The binder covers a stretch of strands and bordering loops on RNA 2',3'-cyclic phosphodiesterase from Spirochaetales, a surface that mixes aromatic, hydroxyl and positively charged side chains. Every structure and binding outcome here is a prediction, and none has been measured.

Target: MRLFYALTFDEQTLRSLSQIQDTLQPLLLKGRRTAINNLHLTLSFLGEQDPRLLANLTKGLQKLPCDPISLEFSQLGMFTKPGGNIIWLGITKSQQLRTLQSYLVSMLKELPVQFTDSPFTEHVTLFRNAHLVSLPETTRLNCSIQAIRLMHSHQVQGVLTYTPISSNYLSEK

Starting minibinder: MLRDHMTRKERRRFRRLFRRYRRFSKGGDEEDNFQAAEAYSAMEAMAKVNPRAAIELKERLKQ

In silico complex, binder last:
């Protein structure tokens, strides 16, 4: 199973992201838009994992701090590659987010799991395989987190789908 | 600034980036795409200032 831990957003934040995507859509020559149900901020990419580890990964998720998380979206970014570009929205640096990531990595190191140990770039992917003439400027926007989730990345009837396996809903302010 | 070679440190970084690009180019999800694109963009930045890196990138893409 391909697994990752992610932050998912409240409904108001999802609408804000969808509006940014709507603004960009007419500027694209091509590209695949991230579906509203797939919008997320990856905390840790686990890749292919043995399903027998799900209980431990879920237990670890439930031990994470559930204090409210308020972030800020920063600037649009674009990375190029053969086959098309990735258009993403950055996250303003946050000590709360870095602390959460550090806690998650420490927990994963105590489990018999392999995971990506690469530097974490905080972002939300908006379009993939894209060609955009230029990036417009954006304003900084509030980002409200609904939950921390263990996600399964798979195809459902040929459609890329991120399915929550387990969730840790954050406390309300 | 035009150079006709990569240093040992630059060559090591380039090889790491290319392996990362190849690893994540196989996947179809958004994290795969982001990781592949980030690695490729870093190699492209090296290639803009180092003709040897540009040649290396072109040659490795044929593989």
């Amino acid at each position: 199973m391909r697994l990752f831990y992610a932050l998912t957003f409240d409904e108001q934040t999802l609408r804000s992201l969808s509006q940014i995507q709507d603004t960009l859509q007419p500027l694209l020559l091509k590209g695949r838009r991230t579906a509203i149900n797939n919008l997320h901020l990856t905390l840790s990419f686990l890749g292919e994992q043995d399903p027998r580890l799900l209980a431990n990964l879920t237990k670890g998720l439930q031990k994470l701090p559930c204090d409210p998380i308020s972030l800020e979206f920063s600037q649009l970014g674009m990375f190029t590659k053969p086959g098309g570009n990735i258009i993403w929205l950055g996250i303003t640096k946050s000590q709360q987010l870095r602390t959460l990531q550090s806690y998650l990595v420490s927990m994963l190191k105590e489990l018999p799991v392999q995971f990506t140990d690469s530097p974490f770039t905080e972002h939300v992917t908006l379009f993939r395989n894209a060609h955009l003439v230029s990036l417009p400027e954006t304003t900084r926007l509030n980002c409200s987190i609904q939950a921390i989730r263990l996600m399964h990345s798979h195809q459902v009837q040929g459609v890329l789908t991120y399915t929550p396996i387990s969730s840790n809903y954050l406390s309300e302010k | 600034m035009l150079r006709d070679h990569m240093t040992r440190k630059e060559r090591r970084r380039f090889r790491r980036l290319f392996r990362r690009y190849r690893r994540f180019s196989k996947g179809g999800d958004e994290e795969d795409n982001f990781q592949a694109a980030e690695a490729y963009s870093a190699m492209e930045a090296m290639a803009k200032v180092n003709p040897r890196a540009a040649i290396e990138l072109k040659e490795r893409l044929k593989q």

Most contacts come from the binder's second helix and the loop before it. Each mutant is made from, and compared with, the best design so far, called the parent.

## Mutant 1

Problem. Glu30, in the binder's second helix, engages the target's Thr34, Thr125, Arg128 and Tyr162. Further along, Glu44 hydrogen-bonds to target Thr80. What does E30A + E44D do?

Solution. The modelled interaction holds about level, so the parent stays. Ala30 only grazes the target and Asp44 finds no lasting partner, suggesting that neither glutamate is essential.

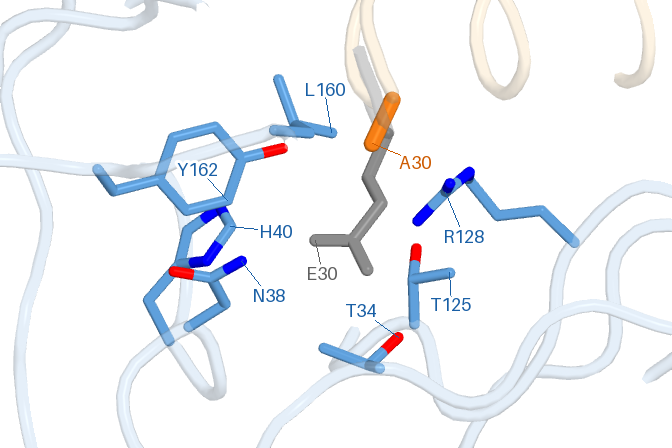
E30A near target Thr34, Arg128 and Tyr162, with the old side chain gray, the new one orange and target residues blue. Throughout, dashed lines are the polar contacts of just the one model drawn; the text counts only contacts that most of the models share.

## Mutant 2

Problem. The binder's loop residue Asp29 forms a salt bridge with target Arg2 and a hydrogen bond with Ser153. Binder Glu38 touches target Phe79 and hydrogen-bonds to Thr121. How does D29L + E38D fare?

Solution. The modelled interaction gets much weaker, with no reliable placement of the binder. Leucine cannot make those polar bonds and aspartate may fall short of Thr121; either could be responsible.

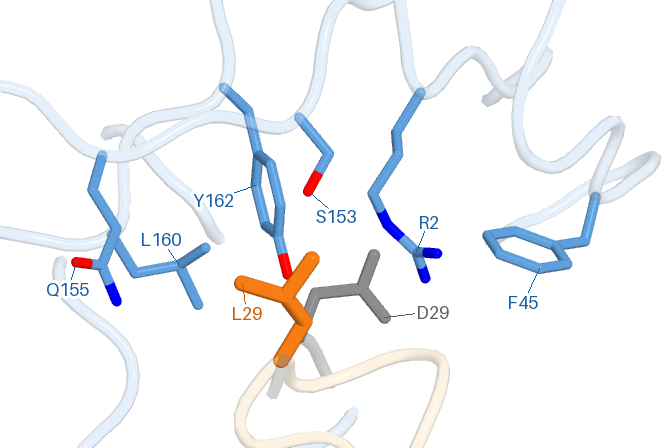
D29L beside target Arg2, Ser153 and Tyr162.

## Mutant 3

Problem. Binder Phe34, on the second helix, sits among the target's Phe79, Trp88, Thr121 and His123. What follows from F34I?

Solution. The modelled interaction weakens. Ile34 touches target Ile86 and Thr125 instead, so a shorter, branched side chain probably cannot fill this aromatic pocket.

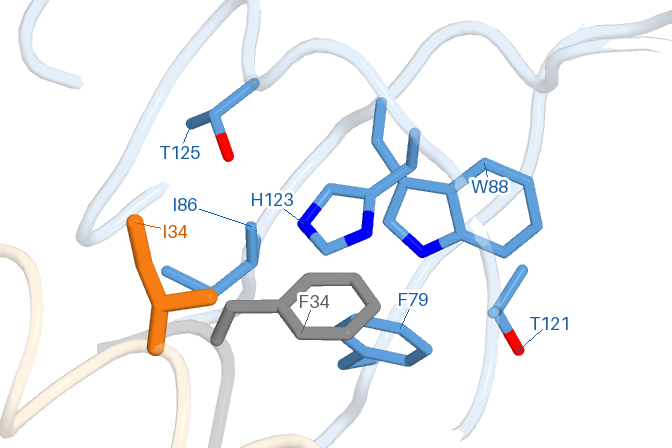
F34I with target Phe79, Ile86, Trp88 and His123.

## Mutant 4

Problem. Binder Phe34 occupies that same pocket in the parent. What about F34Y?

Solution. Predicted binding is essentially unchanged, and phenylalanine stays. Tyr34 retains the pocket contacts and adds target Ile86. The ring appears to be what matters, while the hydroxyl is merely tolerated.

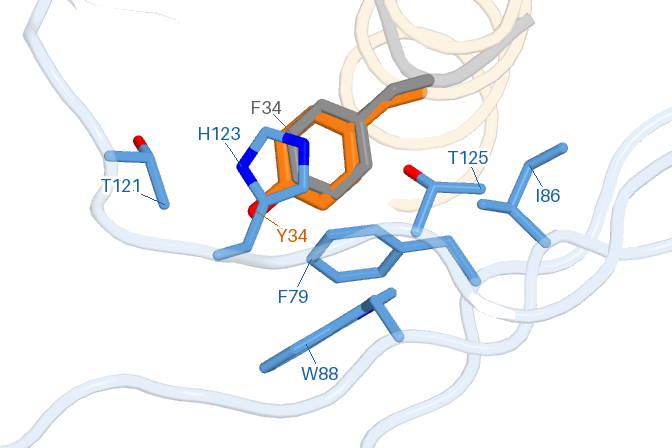
F34Y with target Phe79, Ile86, Trp88 and His123.

## Mutant 5

Problem. Binder Tyr40, later in the second helix, leans against the target's loop residues Lys81 and Pro82. What does Y40L do?

Solution. A weaker modelled interaction results. Leu40 just brushes target Thr80, and binder Tyr21 loses Pro82. Leucine seems to offer this loop neither a flat face nor a polar partner.

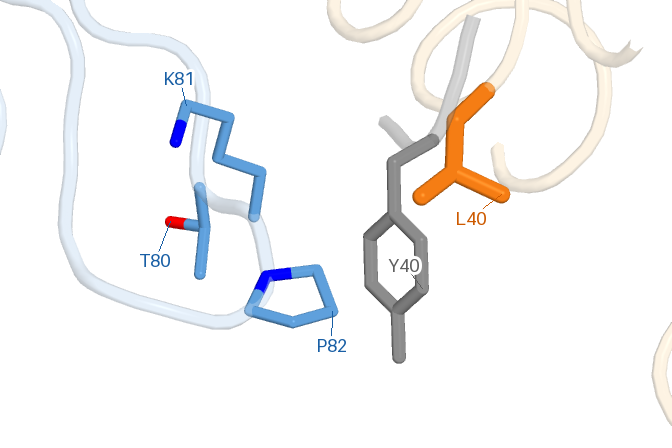
Y40L beside target Thr80, Lys81 and Pro82.

## Mutant 6

Problem. Binder Glu31, early in the second helix, rests against target Phe45, and binder Tyr40 against Lys81 and Pro82. How does E31Y + Y40N compare?

Solution. The modelled interaction is far weaker, and the binder's position becomes uncertain. Added bulk at 31 or the missing ring at 40 could be the cause.

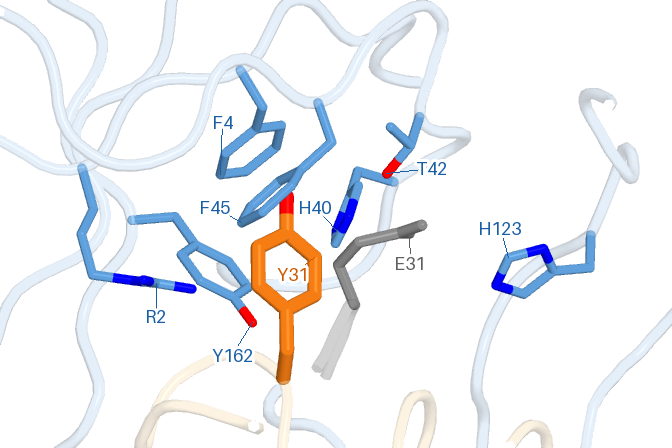
E31Y, laid onto the parent's pose, near target Arg2, Thr42 and Phe45.

## Mutant 7

Problem. Binder Tyr40 still covers target Lys81 and Pro82. What happens with Y40H?

Solution. The modelled interaction stays much the same, so tyrosine remains. His40 keeps those contacts and hydrogen-bonds to the target's Thr80 backbone. Binder Glu30, however, loses target Thr34 and Arg128, which may offset the gain.

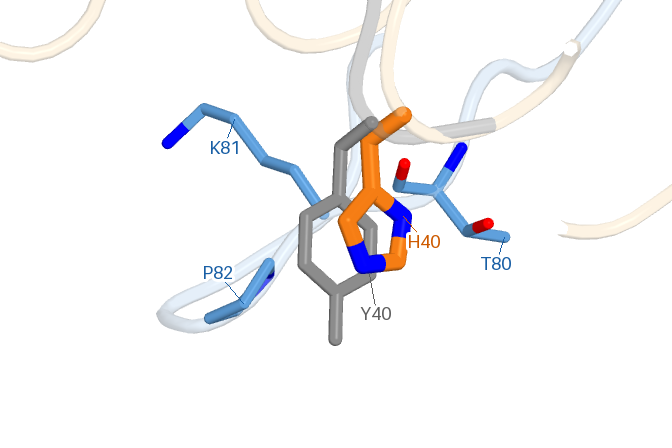
Y40H beside target Thr80, Lys81 and Pro82.

## Mutant 8

Problem. Binder Glu30 pairs with target Arg128 and hydrogen-bonds to Thr34 and Tyr162, while binder Glu38 meets Phe79 and Thr121. What comes of E30D + E38K?

Solution. The modelled interaction gets stronger, and this mutant becomes the parent. Asp30 keeps target Arg128 and Tyr162, trading Thr34 for His40. Lys38 retains both partners despite its opposite charge, so length and hydrogen bonding may be what that site needs. The contacts neither explain the gain nor assign it to one change.

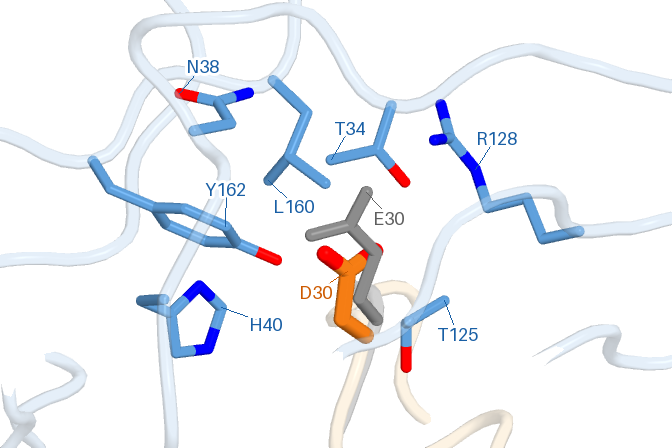
E30D among target Thr34, His40, Arg128 and Tyr162.

## Mutant 9

Problem. In the new parent, binder Tyr40 still lies against target Lys81 and Pro82. What does Y40N do alone?

Solution. The modelled interaction strengthens, and Asn40 is carried forward. It hydrogen-bonds to the target's Thr80 backbone and touches Lys81, while Leu61 on the binder's third helix reaches Pro82. Binder Asp30 loses its salt bridge. Histidine made the same backbone bond without benefit in the earlier parent, so asparagine's smaller size may also help.

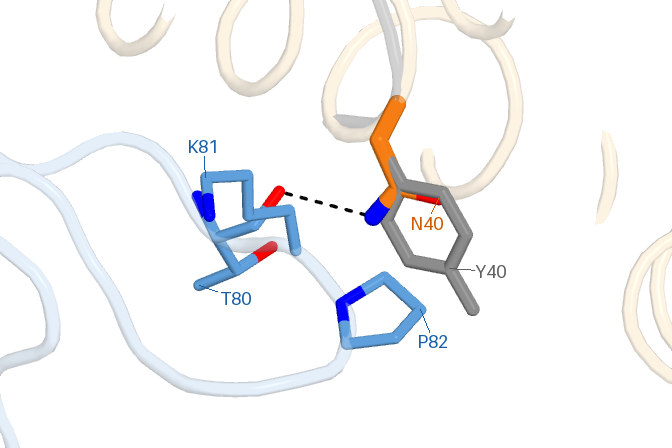
Y40N beside target Thr80, Lys81 and Pro82.

## Mutant 10

Problem. Tyr21, on the binder's first helix, touches target Pro82. Binder Asp29 engages Arg2, Phe45 and Ser153. How does Y21H + D29E fare?

Solution. Predicted binding weakens sharply, leaving no dependable pose. Glutamate keeps the charge but may be too long for the site, though a contribution from His21 cannot be excluded.

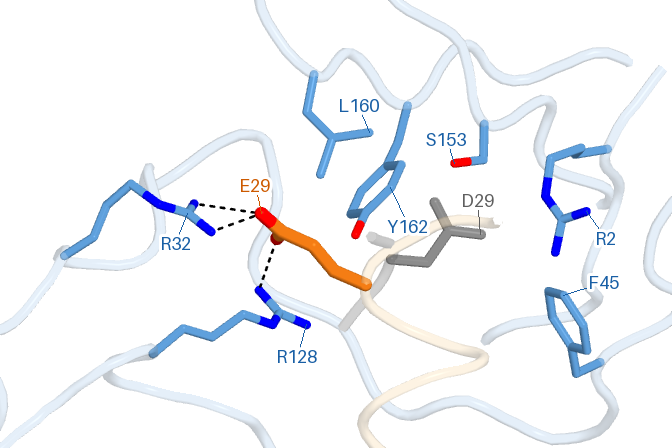
D29E near target Arg2, Phe45 and Ser153.

## Mutant 11

Problem. On the binder's second helix, Asp32 pairs with target Arg2 and touches Phe45, while Ser41 meets Phe79 and hydrogen-bonds to Thr80. What does D32E + S41T do?

Solution. The modelled interaction becomes much weaker, and the binder docks differently. Glu32 now pairs with target Lys81 and Arg128, and Thr41 has no stable contact. Threonine's extra methyl may crowd a tight spot, but neither change is isolated.

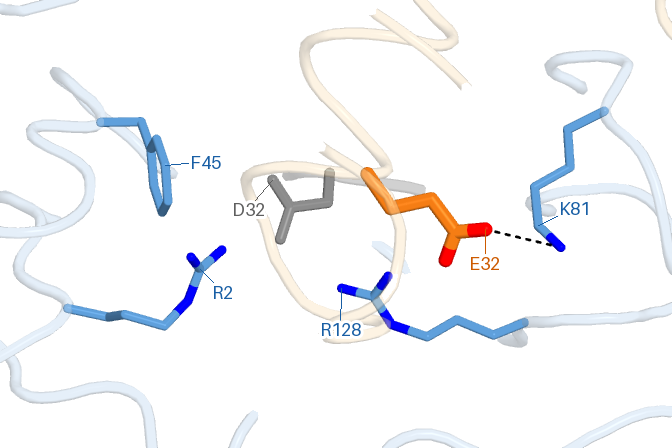
D32E with target Arg2, Phe45, Lys81 and Arg128.

## Mutant 12

Problem. Binder Glu31 rests against target Phe45. What does E31Y do by itself?

Solution. The modelled interaction gets far weaker. Tyr31 still touches target Phe45, but binder Asp29 loses that residue and Asp30 loses Thr125. The ring may disturb its neighbours, or the acid may be missed near target Arg2. This change could account for mutant 6.

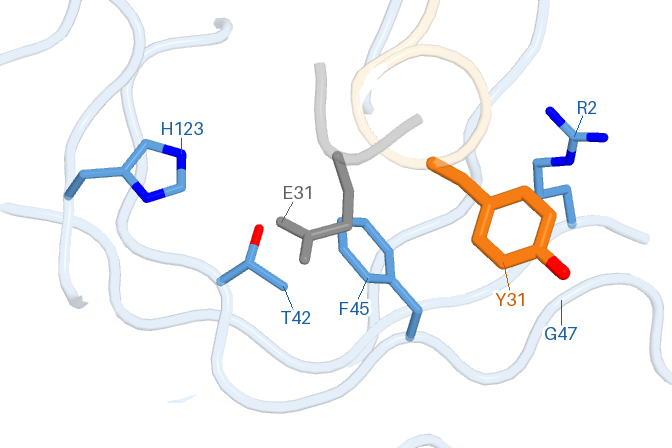
E31Y near target Arg2, Thr42 and Phe45.

## Mutant 13

Problem. Binder Lys38 lies along target Phe79 and hydrogen-bonds to Thr121. What follows from K38L?

Solution. Much weaker binding is predicted. Leu38 keeps the Phe79 contact but cannot form the hydrogen bond. Glutamate and lysine both made it, so a polar tip on a long side chain probably matters.

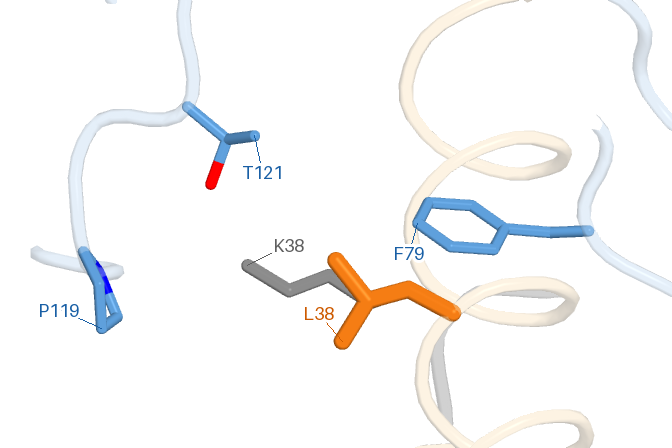
K38L with target Phe79, Pro119 and Thr121.

## Mutant 14

Problem. Binder Phe34 fills the aromatic pocket, and nearby Ala36 only skims target Lys81. How does F34D + A36S compare?

Solution. The modelled interaction weakens greatly, and no pose can be trusted. Putting a small charged group in the largely nonpolar pocket is the likelier cause, although Ser36 is not tested alone.

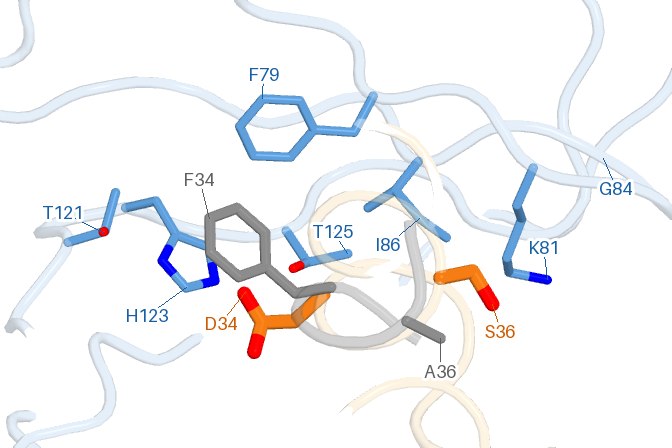
F34D + A36S, laid onto the parent's pose, near target Phe79, Lys81 and His123.

## Mutant 15

Problem. Binder Asp32 engages target Arg2 and Phe45, and its neighbour Asn33 touches Lys81 and Ile86. What does D32E + N33Q do?

Solution. A stronger modelled interaction makes this mutant the parent. Glu32 keeps both partners, while Gln33 hydrogen-bonds to target Lys81 and touches Ile86 and Arg128. Arg128 also gains a hydrogen bond from the binder's Gly28 backbone and pairs with Asp30 again. Extra reach may help, though the credit cannot be divided. That Glu32 is accommodated here casts suspicion on Thr41 in mutant 11.

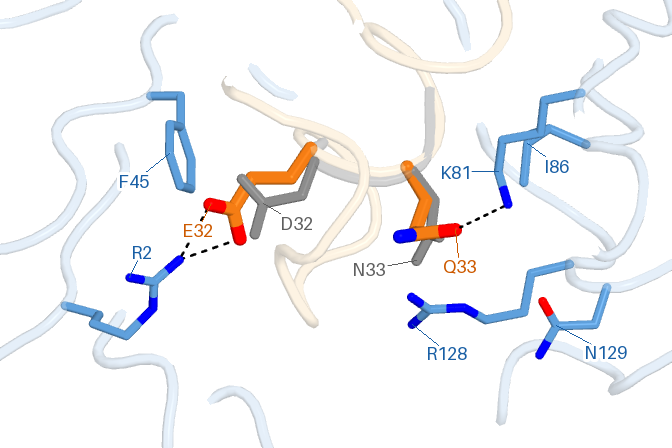
D32E + N33Q with target Arg2, Phe45, Lys81 and Arg128.

## Mutant 16

Problem. Binder Gln33 lies among target Lys81, Ile86 and Arg128. What happens with Q33Y?

Solution. The modelled interaction is much weaker. The binder shifts, and Tyr33 meets target Phe79, Trp88 and His123, the pocket used by binder Phe34. Binder Asp30 loses its backbone bond to target Tyr162. The new ring apparently pulls the helix out of register.

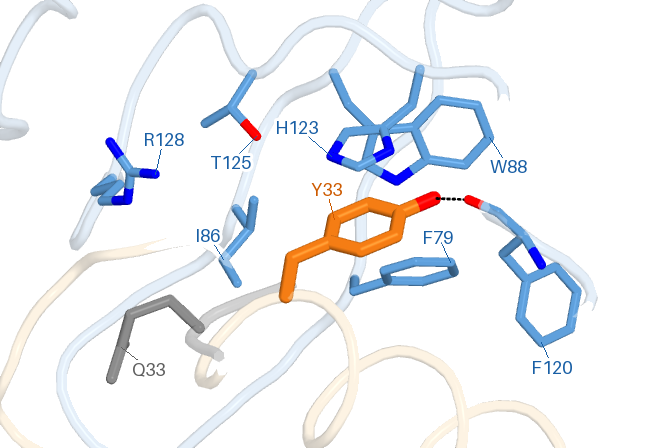
Q33Y near target Phe79, Trp88 and His123.

## Mutant 17

Problem. In the binder's loop, Gly28 hydrogen-bonds through its backbone to target Arg128, while binder Gln33 bonds to Lys81. How does G28S + Q33E fare?

Solution. The modelled interaction gets far weaker, with no convincing docking arrangement. Serine may restrict the loop, or another acid may be unwelcome in an already acidic stretch of the binder. The two effects cannot be separated.

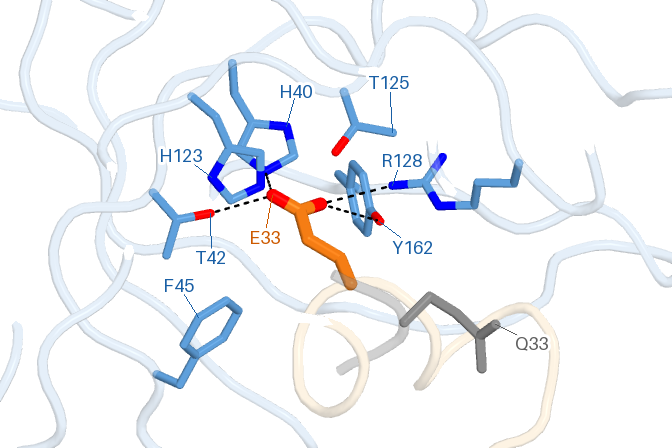
Q33E with target His40, Thr125, Arg128 and Tyr162.

## What the target wants

Mutant 15 is the best overall, carrying E30D + D32E + N33Q + E38K + Y40N. Its interface is confidently predicted, and its modelled interaction is far stronger than the starting design's.

Final minibinder: MLRDHMTRKERRRFRRLFRRYRRFSKGGDDEEQFQAAKANSAMEAMAKVNPRAAIELKERLKQ

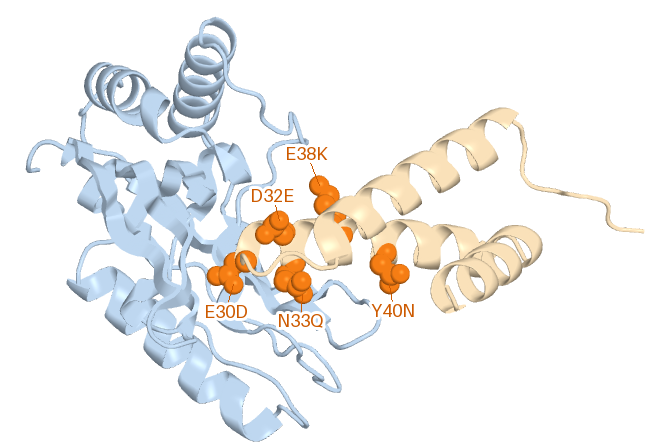
The final complex, with the target pale blue, the binder pale orange and side chains that differ from the start as orange spheres.

The predictions favor an aromatic ring at binder position 34, in the pocket lined by target Phe79, Trp88 and His123. They also favor a long, polar-tipped side chain at 38 for target Thr121, and a compact hydrogen-bonding one at 40 for the Thr80 backbone.

Near target Arg2, Phe45 and Arg128, the favored designs keep the binder's acidic run from 29 to 32, with position 30 apparently the most forgiving. An amide at 33 suits target Lys81 and Ile86. Binder Gly28, Asp29 and Ser41 are worth keeping, though each was changed only alongside another residue.

The predictions argue against tyrosine at binder positions 31 or 33, leucine at 38 or 40, and giving up the ring at 34.